# Fitting a minibinder to a VapC ribonuclease

A glutamate stands out at this site, holding its negative charge beside a patch of exposed leucines. It belongs to the target, a VapC toxin family PIN domain ribonuclease from Anaerolineae, which is paired here with a 65-residue minibinder.

Target sequence: MAILVDSSFLYSLMDKSDSNGQLARDFVGTNREPFIVPGVTLFEVTHVLRHRIGQHAVTSFLRLILELQIPLEPILISDAAQALTIMEQYPDARLDFVDCCIMALSERLNVTQICTFDRRDFMIFRPSHCDYLELLP

Starting binder sequence: MSESSETEEERQARRAYYERLLRRMFPDISDEELEEYIRELERRQGTSDSKSKILAVLIDFLLAN

Predicted starting complex, target first:
């Protein structure tokens, strides 16, 4: 089964100084399941990589995705509509829109595993397609 | 098992793939560095085709630079 990744996981992979970096890299090295990169996370990751590390980190990150042909999944208008529905189901939680897009993608793609270091929103969400989202690593 | 039983043709094809991959990932790579990286990929991958393990190795190369 494939694994969706969020911006926190992707950034940690690329920053040798990040406190979660080794955990992320070890997980990638032992994982046997294919990763899916939500397209919506690219804007967040490339922005932070450029500012904290430099332009070369951005191009290296994009080359990794392209050369290894890691699936890049765009959000559809239906994903955005579902993300809004999820945000409205939990109004006091103030769920992040990008996280809700990933939740919507997990439903549409029937994916049950998310790689993230920002667990709060994913732990609040009660999915309809599985008993719970498994948060990795 | 499968890691130790490949043919010479399969081994040469995998090295060619690694060379092409590494030259595209690191456009300015020297021939000496390229050979070092190919050997390290071979050591860590064996005969595996796992993209996740290749990804991990490439990230290690990027962070070392």
């Amino acid at each position: 089964m494939a694994i969706l990744v969020d911006s926190s996981f992707l950034y940690s992979l690329m920053d040798k100084s990040d406190s979660n970096g080794q955990l992320a890299r070890d997980f990638v090295g032992t994982n046997r399941e294919p990763f899916i990169v939500p397209g919506v996370t690219l804007f967040e990751v490339t922005h932070v990589l450029r500012h904290r590390i430099g332009q070369h980190a951005v191009t290296s990150f994009l080359r990794l995705i392209l050369e290894l042909q890691i699936p890049l999944e765009p959000i559809l208008i239906s994903d955005a509509a579902q993300a809004l529905t999820i945000m409205e189901q939990y109004p006091d939680a103030r769920l992040d829109f990008v996280d809700c897009c990933i939740m919507a993608l997990s439903e549409r793609l029937n994916v049950t595993q998310i790689c993230t270091f920002d667990r709060r929103d994913f732990m609040i969400f009660r999915p309809s397609h599985c008993d719970y989202l498994e948060l990795l690593p | 098992m499968s890691e130790s039983s490949e043919t010479e043709e399969e081994r040469q094809a995998r090295r060619a793939y690694y060379e092409r991959l590494l030259r595209r990932m690191f456009p300015d790579i020297s021939d000496e560095e390229l050979e070092e990286y190919i050997r390290e990929l071979e050591r860590r991958q064996g005969t595996s085709d796992s993209k996740s393990k290749i990804l991990a190795v490439l990230i290690d190369f990027l962070l070392a630079n």

All structures and outcomes here come from computation, and none was measured in an experiment.

At the start, the binder's third helix lays Leu55, Leu58, Ile59 and Leu62 across a largely nonpolar target surface that includes Leu13, Val28, Leu64 and Leu68. The binder's first helix runs past that glutamate, target Glu67. Each trial edits the running best, which is initially the starting binder, and is judged against it.

## The nonpolar patch and its borders

Is Leu21Met + Asp60Arg likely to make the binder stickier toward the target? No, likely far less sticky. Binder Leu21, on the first helix, rests against target Glu67 and Leu68, while binder Asp60, on the third, only grazes target Arg25. The variant cannot be placed reliably, so its contacts are unknown. An arginine might repel Arg25, and flexible methionine might fit less snugly than leucine, but the trial cannot separate these ideas.

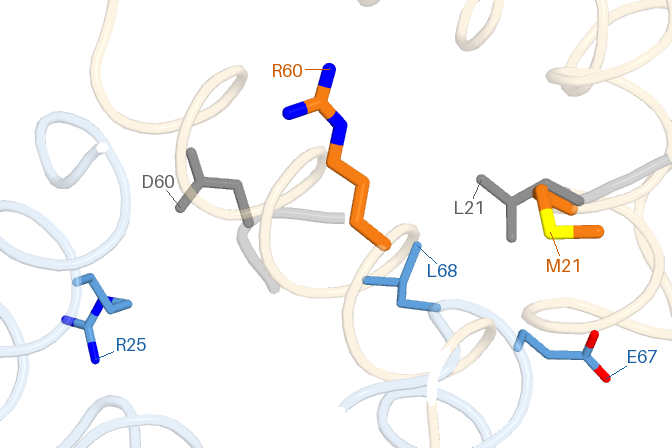
Leu21Met + Asp60Arg laid onto the earlier pose near target Arg25, Glu67 and Leu68, with old side chains gray, new ones orange and target residues blue. Throughout, dashed lines are the polar contacts of just the one model drawn; the text counts only contacts that most of the models share.

What is the verdict on Pro27Val + Leu55Arg: a help, a hindrance, or neither for predicted binding? A large hindrance. Binder Pro27 sits in a loop against target Arg63, and binder Leu55 nestles among target Val28, Phe35, Leu64, Leu68 and Ile70. No dependable complex emerges for the variant. Burying a charge in that oily pocket is a plausible cause, though losing proline's stiffness may also matter.

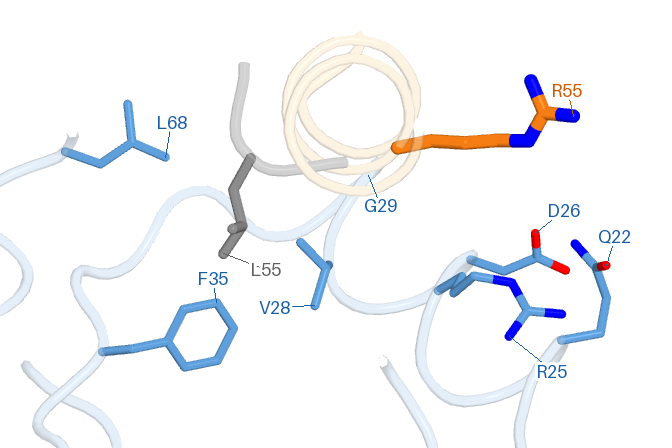
Leu55Arg laid onto the earlier pose, with target residues including Val28, Phe35 and Leu68.

In the computational model, does Leu55Tyr + Leu63Tyr tighten or loosen the complex? It loosens it greatly. Binder Leu63, near the end of the third helix, lies against target Lys16 and Arg25 and makes a backbone hydrogen bond to Lys16. The variant's placement is too uncertain to show new contacts. Tyrosine may be too bulky here, in the pocket around binder position 55, or in both places.

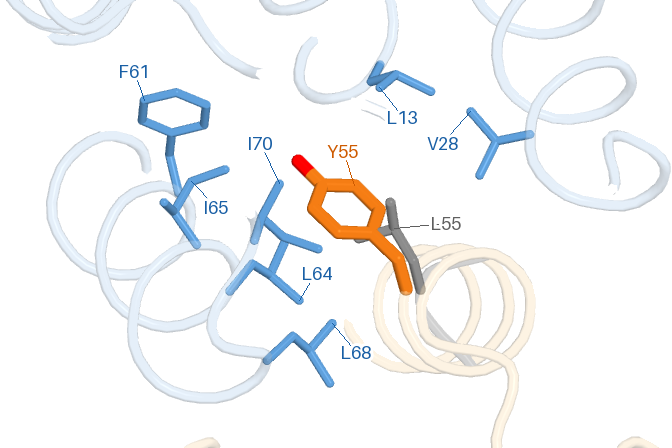
Leu55Tyr among target residues including Val28, Leu64, Leu68 and Ile70.

Is Arg24Tyr + Leu62Asp likely to make the binder stickier? No, likely much less sticky. Binder Arg24, on the first helix, forms a salt bridge with target Glu67, and binder Leu62 covers target Ser60 and Leu64. The model finds no convincing arrangement for the variant. Tyrosine cannot make that salt bridge, and aspartate brings a charge to a nonpolar contact, so either edit could contribute.

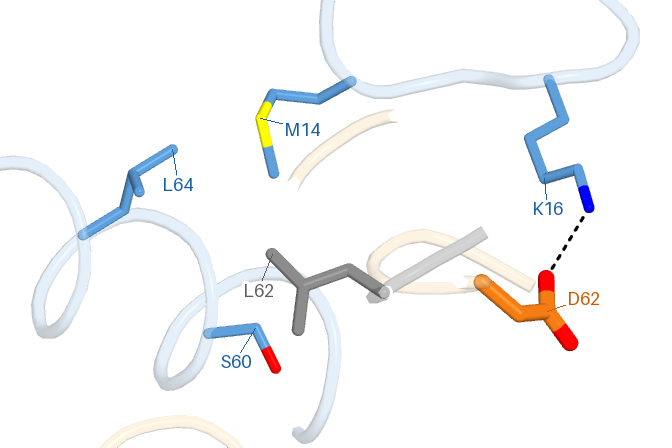
Leu62Asp beside target Met14, Lys16, Ser60 and Leu64.

Is Lys53Glu + Ile54Leu predicted to help binding, hinder it, or neither? Neither, really. Both positions lie on the third helix, at the margin of the interface. Binder Lys53 brushes target Val28 and Gly29, and glutamate brushes only Gly29. Leucine at binder position 54 meets target Leu68 more fully than isoleucine does, but binder Leu21 loses its contact with Leu68, so gain and loss may cancel.

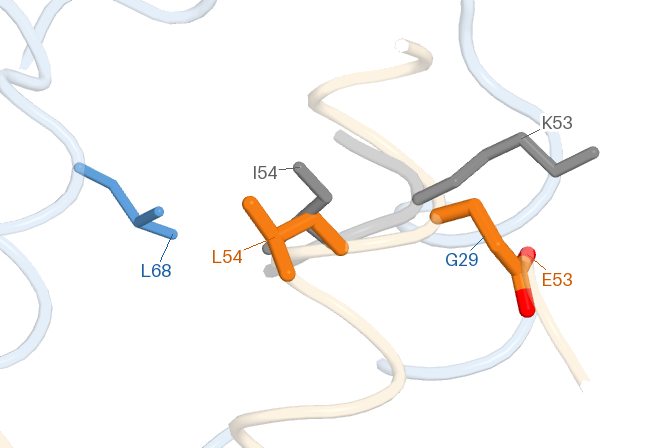
Lys53Glu + Ile54Leu with target Gly29 and Leu68.

Does Ile59Leu + Leu62Tyr tighten or loosen the modelled complex? Neither; it is about the same. Binder Ile59 touches target Leu13 and Arg25, whereas leucine keeps only Leu13. Binder Tyr62 retains target Ser60, trades Leu64 for Met14 and Ala57, and hydrogen bonds to the Met14 backbone. Binder Leu55 also loses target Ile70. There seems to be room for a ring at position 62, but a new hydrogen bond need not bring a net gain.

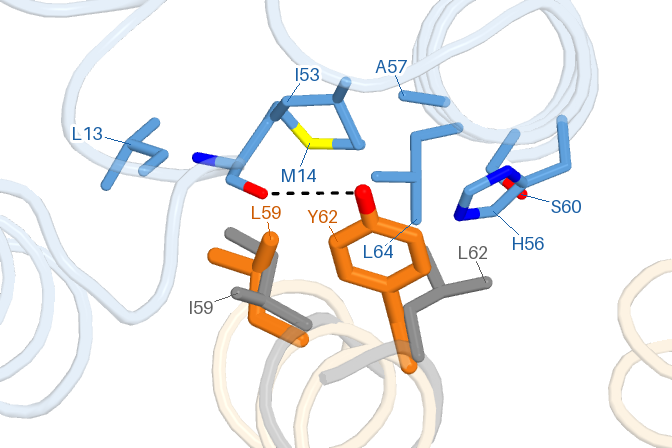
Ile59Leu + Leu62Tyr with target residues including Leu13, Met14, Ala57, Ser60 and Leu64.

## The flanks at target Glu67 and Arg32

Is Met25Val + Lys53Pro likely to make the binder stickier? Yes, likely stickier. On the first helix, binder Met25 contacts target Arg63, Leu64 and Glu67, and the shorter valine gives up Arg63. Binder Pro53 settles against target Arg32, where lysine only skimmed Val28 and Gly29. Nearby, binder Ser50 now touches Arg32 and hydrogen bonds to its backbone, and binder Ser52 meets target Asn31, although binder Leu62 loses target Leu64.

Proline is often tolerated in a helix's first turn and may hold this stretch against the target loop, but neither edit is tested alone. Both are carried into the new running best.

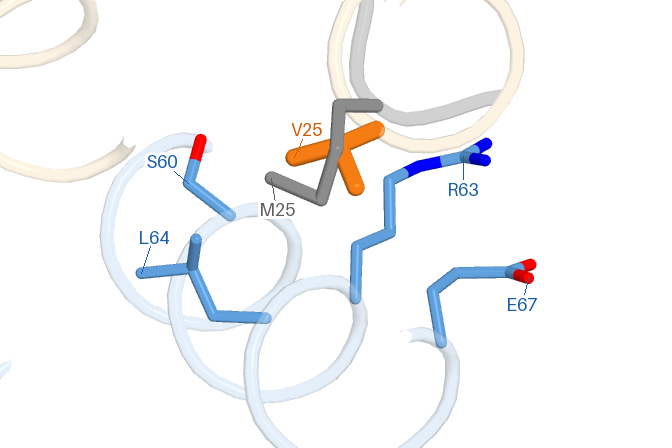
Met25Val beside target Ser60, Arg63, Leu64 and Glu67.

For predicted binding, is Arg24Gly + Ser50Asn a help, a hindrance, or neither? A help. Binder Gly24 gives up the salt bridge and hardly reaches target Arg63 and Glu67. In the loop before the third helix, binder Asn50 stays against target Arg32, though serine's hydrogen bond is absent in this comparison. Binder Leu62 regains target Leu64 and loses Met14, while binder Leu55 loses target Phe35.

These contacts do not explain the gain, but they show that the salt bridge is dispensable in this design. Both edits join the running best.

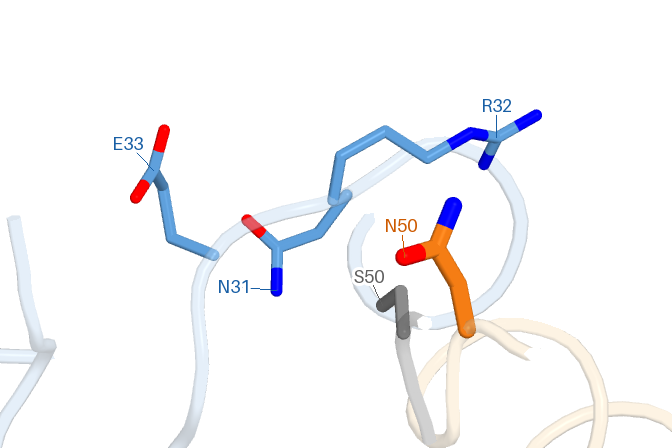
Ser50Asn next to target Asn31, Arg32 and Glu33.

## The third helix's far end and the scaffold behind it

In the model, does Ile59Val + Leu62Val tighten or loosen the complex? Neither; it is essentially unchanged. The smaller side chains keep the same partners, with binder Val59 on target Leu13 and Arg25, and binder Val62 on target Ser60 and Leu64. Binder Leu63 picks up target Met14. Valine appears sufficient at both positions, but the pair is not adopted.

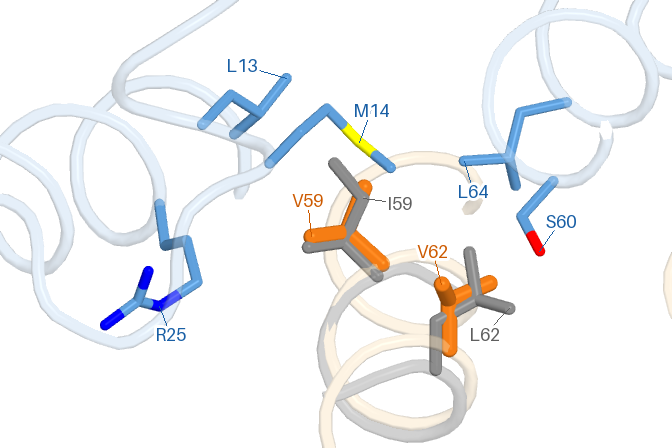
Ile59Val + Leu62Val with target Leu13, Met14, Arg25, Ser60 and Leu64.

Is Gln45Leu + Leu62Val likely to make the binder stickier? Yes, likely stickier. Binder position 45, on the second helix, has no lasting contact with the target before or after. Binder Val62 keeps leucine's partners, target Ser60 and Leu64, and binder Leu63 again gains target Met14.

The previous trial shows that same gain without a benefit, so the contacts leave the difference unexplained. Leu45 might steady the binder's own fold, but neither edit can take sole credit. Both enter the running best.

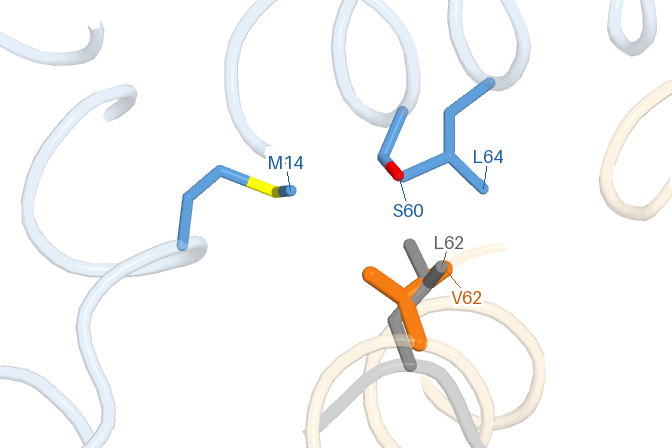
Leu62Val with target Met14, Ser60 and Leu64.

What is the predicted verdict on Leu34Val + Ile59Val: help, hindrance, or neither? Neither, really. Binder position 34, on the second helix, makes no regular target contact with either side chain. Binder Val59 preserves isoleucine's contacts with target Leu13 and Arg25. Binder Leu55 slips away from target Ile70, at no evident cost.

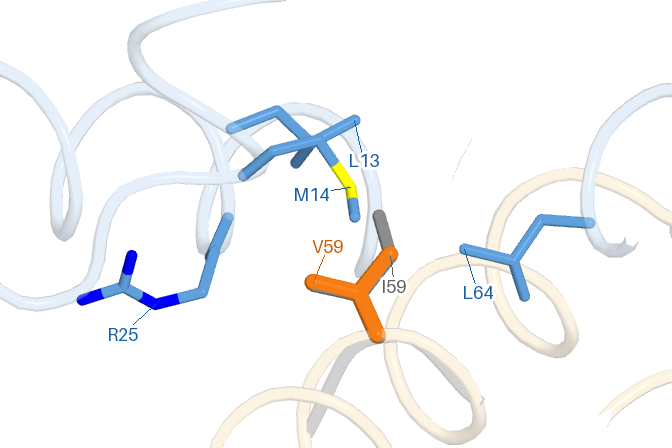
Ile59Val with target Leu13, Met14, Arg25 and Leu64.

Does Tyr17Ala + Leu63Ser tighten or loosen the computed complex? It loosens it greatly. On the first helix, binder Tyr17 has only a glancing contact with target Leu68, which alanine lacks. Binder Leu63 spans target Met14, Lys16 and Arg25, but serine touches only Lys16 and loses the backbone hydrogen bond to it.

Hydrogen bonds seen in the running best also vanish, from binder Asn50 to the target Arg32 backbone and from binder Ser52 to target Asn31. A new salt bridge between binder Asp60 and target Arg25 does not compensate. Lost nonpolar cover at position 63 is a likely contributor, though removing Tyr17 could also unsettle the binder's fold.

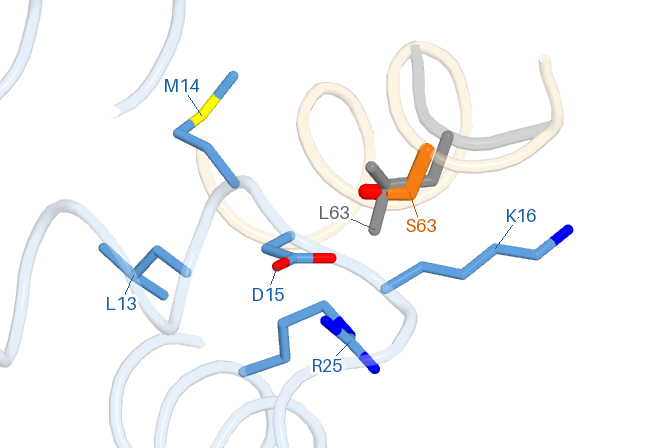
Leu63Ser with target residues including Met14, Lys16 and Arg25.

Is Ile59Tyr + Leu63Met likely to make the binder stickier? No, likely far less sticky. Binder Tyr59 keeps target Leu13 and Arg25, adds Met14 and hydrogen bonds to the Leu13 backbone. Binder Met63 retains target Met14 and Lys16, including the backbone bond, but loses Arg25.

Elsewhere, binder Ser52 gains target Phe35, while binder Leu55 and Val62 part from target Ile70 and Ser60, respectively. The large ring may shift the helix out of its seat, or methionine may replace leucine poorly. The contacts alone do not account for so large a decline.

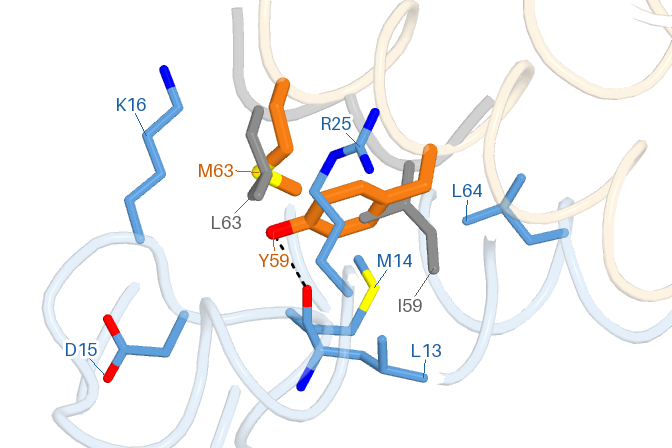
Ile59Tyr + Leu63Met with target residues including Leu13, Met14, Lys16 and Arg25.

Is Glu33Lys + Ile59Val expected to help binding, hinder it, or neither? Neither, really. The charge reversal falls on the binder's second helix, where neither side chain engages the target consistently. Binder Val59 still meets target Leu13 and Arg25, and the contact between binder Leu55 and target Ile70 again drops out.

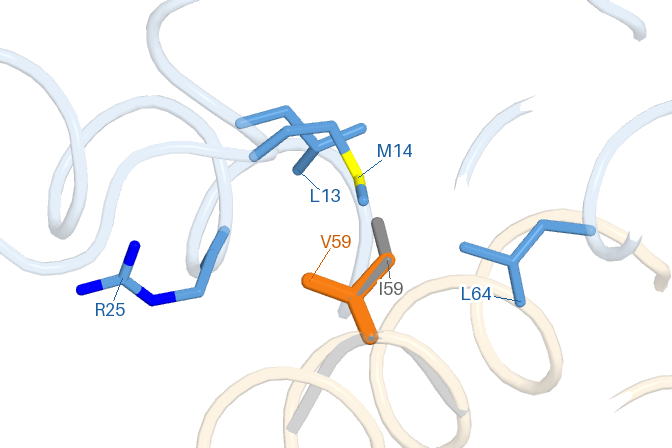
Ile59Val near target Leu13, Met14, Arg25 and Leu64.

In the model, does Glu36Ala + Ile59Val tighten or loosen the complex? Neither; it stays much the same. Alanine removes a charge from the binder's second helix, at a position with no stable target partner either way. Valine is just one carbon smaller than isoleucine and still reaches target Leu13 and Arg25, which probably explains why so little changes.

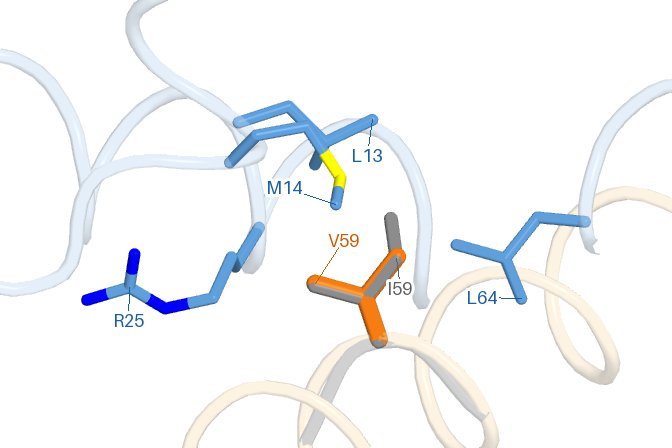
Ile59Val shown with target Leu13, Met14, Arg25 and Leu64.

Is Arg11Glu + Ile59Val likely to make the binder stickier? No, likely unchanged. Binder position 11, on the first helix, has no persistent target contact with either charge, and binder Val59 holds on to target Leu13 and Arg25. Together with the two preceding trials, this suggests that these outlying charges matter little.

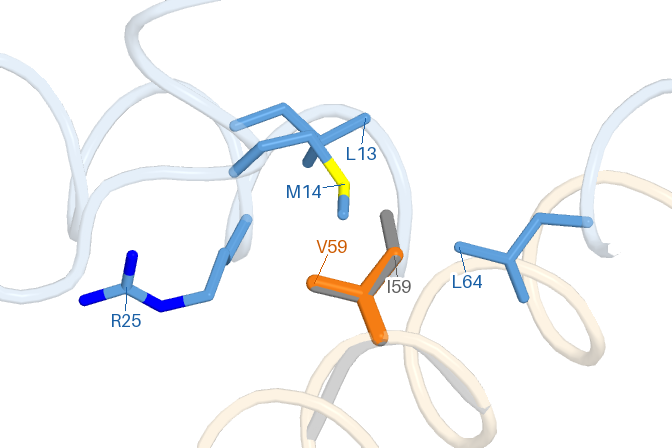
Ile59Val alongside target Leu13, Met14, Arg25 and Leu64.

For predicted binding, is Glu3Asp + Leu41Met a help, a hindrance, or neither? Neither, really. Binder position 3 lies in the opening loop and position 41 in the second helix, and neither holds a target contact before or after. The edits also conserve chemistry, exchanging one acid for another and one nonpolar chain for another.

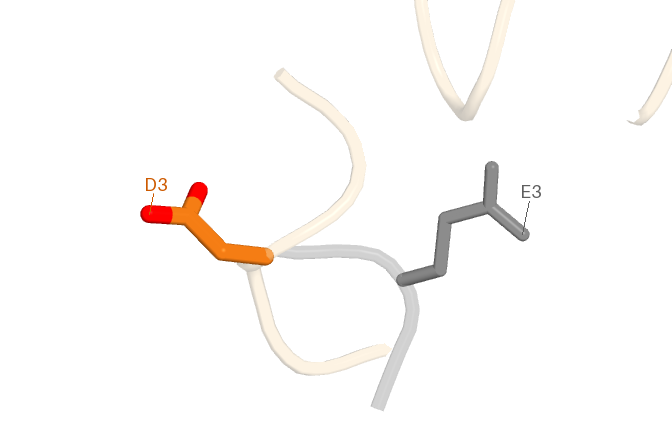
Glu3Asp with the old binder laid onto the new pose and no target residue near enough to draw.

Does Glu3Asp + Ile59Val tighten or loosen the modelled complex? Neither; it is about the same. Binder Asp3, like the glutamate it replaces, finds no regular partner on the target, while binder Val59 maintains isoleucine's contacts with target Leu13 and Arg25. The running best stays as it is.

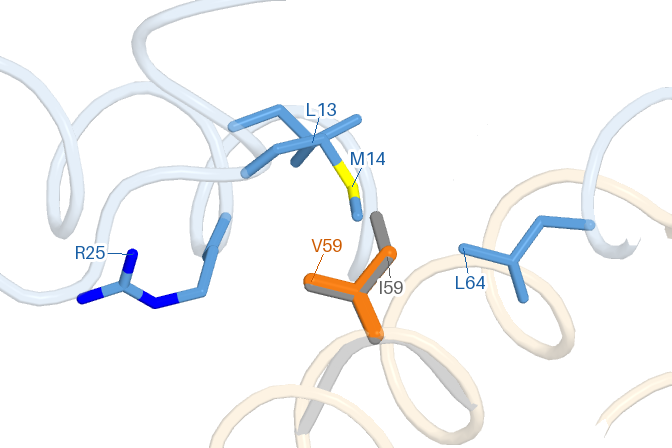
Ile59Val in close-up with target Leu13, Met14, Arg25 and Leu64.

## The whole interface

The best design overall carries Arg24Gly + Met25Val + Gln45Leu + Ser50Asn + Lys53Pro + Leu62Val. It is predicted to bind far better than the starting binder, and its interface is modelled with confidence.

Final binder sequence: MSESSETEEERQARRAYYERLLRGVFPDISDEELEEYIRELERRLGTSDNKSPILAVLIDFVLAN

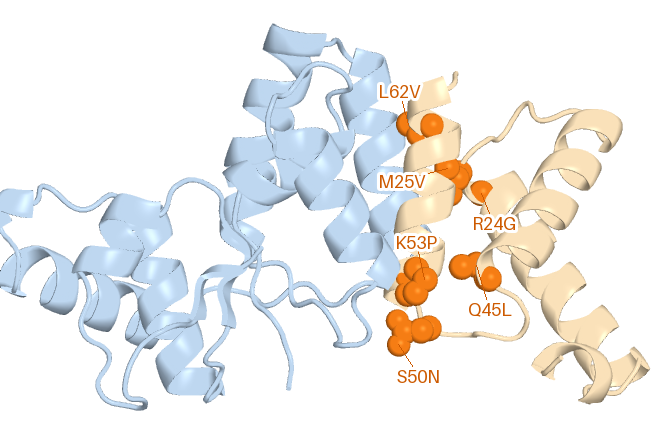
The whole final complex, with the target pale blue, the binder pale orange and the side chains that differ from the start as orange spheres.

The predictions favor a nonpolar face on the binder's third helix. Binder Leu55 sits among target Val28, Leu64, Leu68 and Ile70, supported by binder Ala56 and Leu58. Binder Leu63 covers target Met14, Lys16 and Arg25 and makes a backbone hydrogen bond to Lys16. Leucine probably suits this spot because lysine and arginine have long hydrocarbon stems beneath their charges. Binder position 59 accepts isoleucine, valine or leucine, while position 62 carries valine and also tolerates leucine or tyrosine.

At the start of that helix, the favored design combines Pro53 with polar residues that reach the target's backbone. In the final model, binder Asn50 hydrogen bonds to target Arg32, binder Lys51 to target Leu68 and Gln69, and binder Ser52 to target Val28 and Asn31. On the other flank, nonpolar binder Leu21, Val25 and Pro27 lie along the target helix from Arg63 to Leu68, with no need for a salt bridge to Glu67.

The cautions all come from paired edits, so individual blame remains an inference. The predictions disfavor designs with arginine or tyrosine at binder position 55, tyrosine at 59, aspartate at 62, or serine, methionine or tyrosine at 63, as well as Leu21Met + Asp60Arg. They favor keeping leucine at 55 and 63, with compact nonpolar side chains at 59 and 62.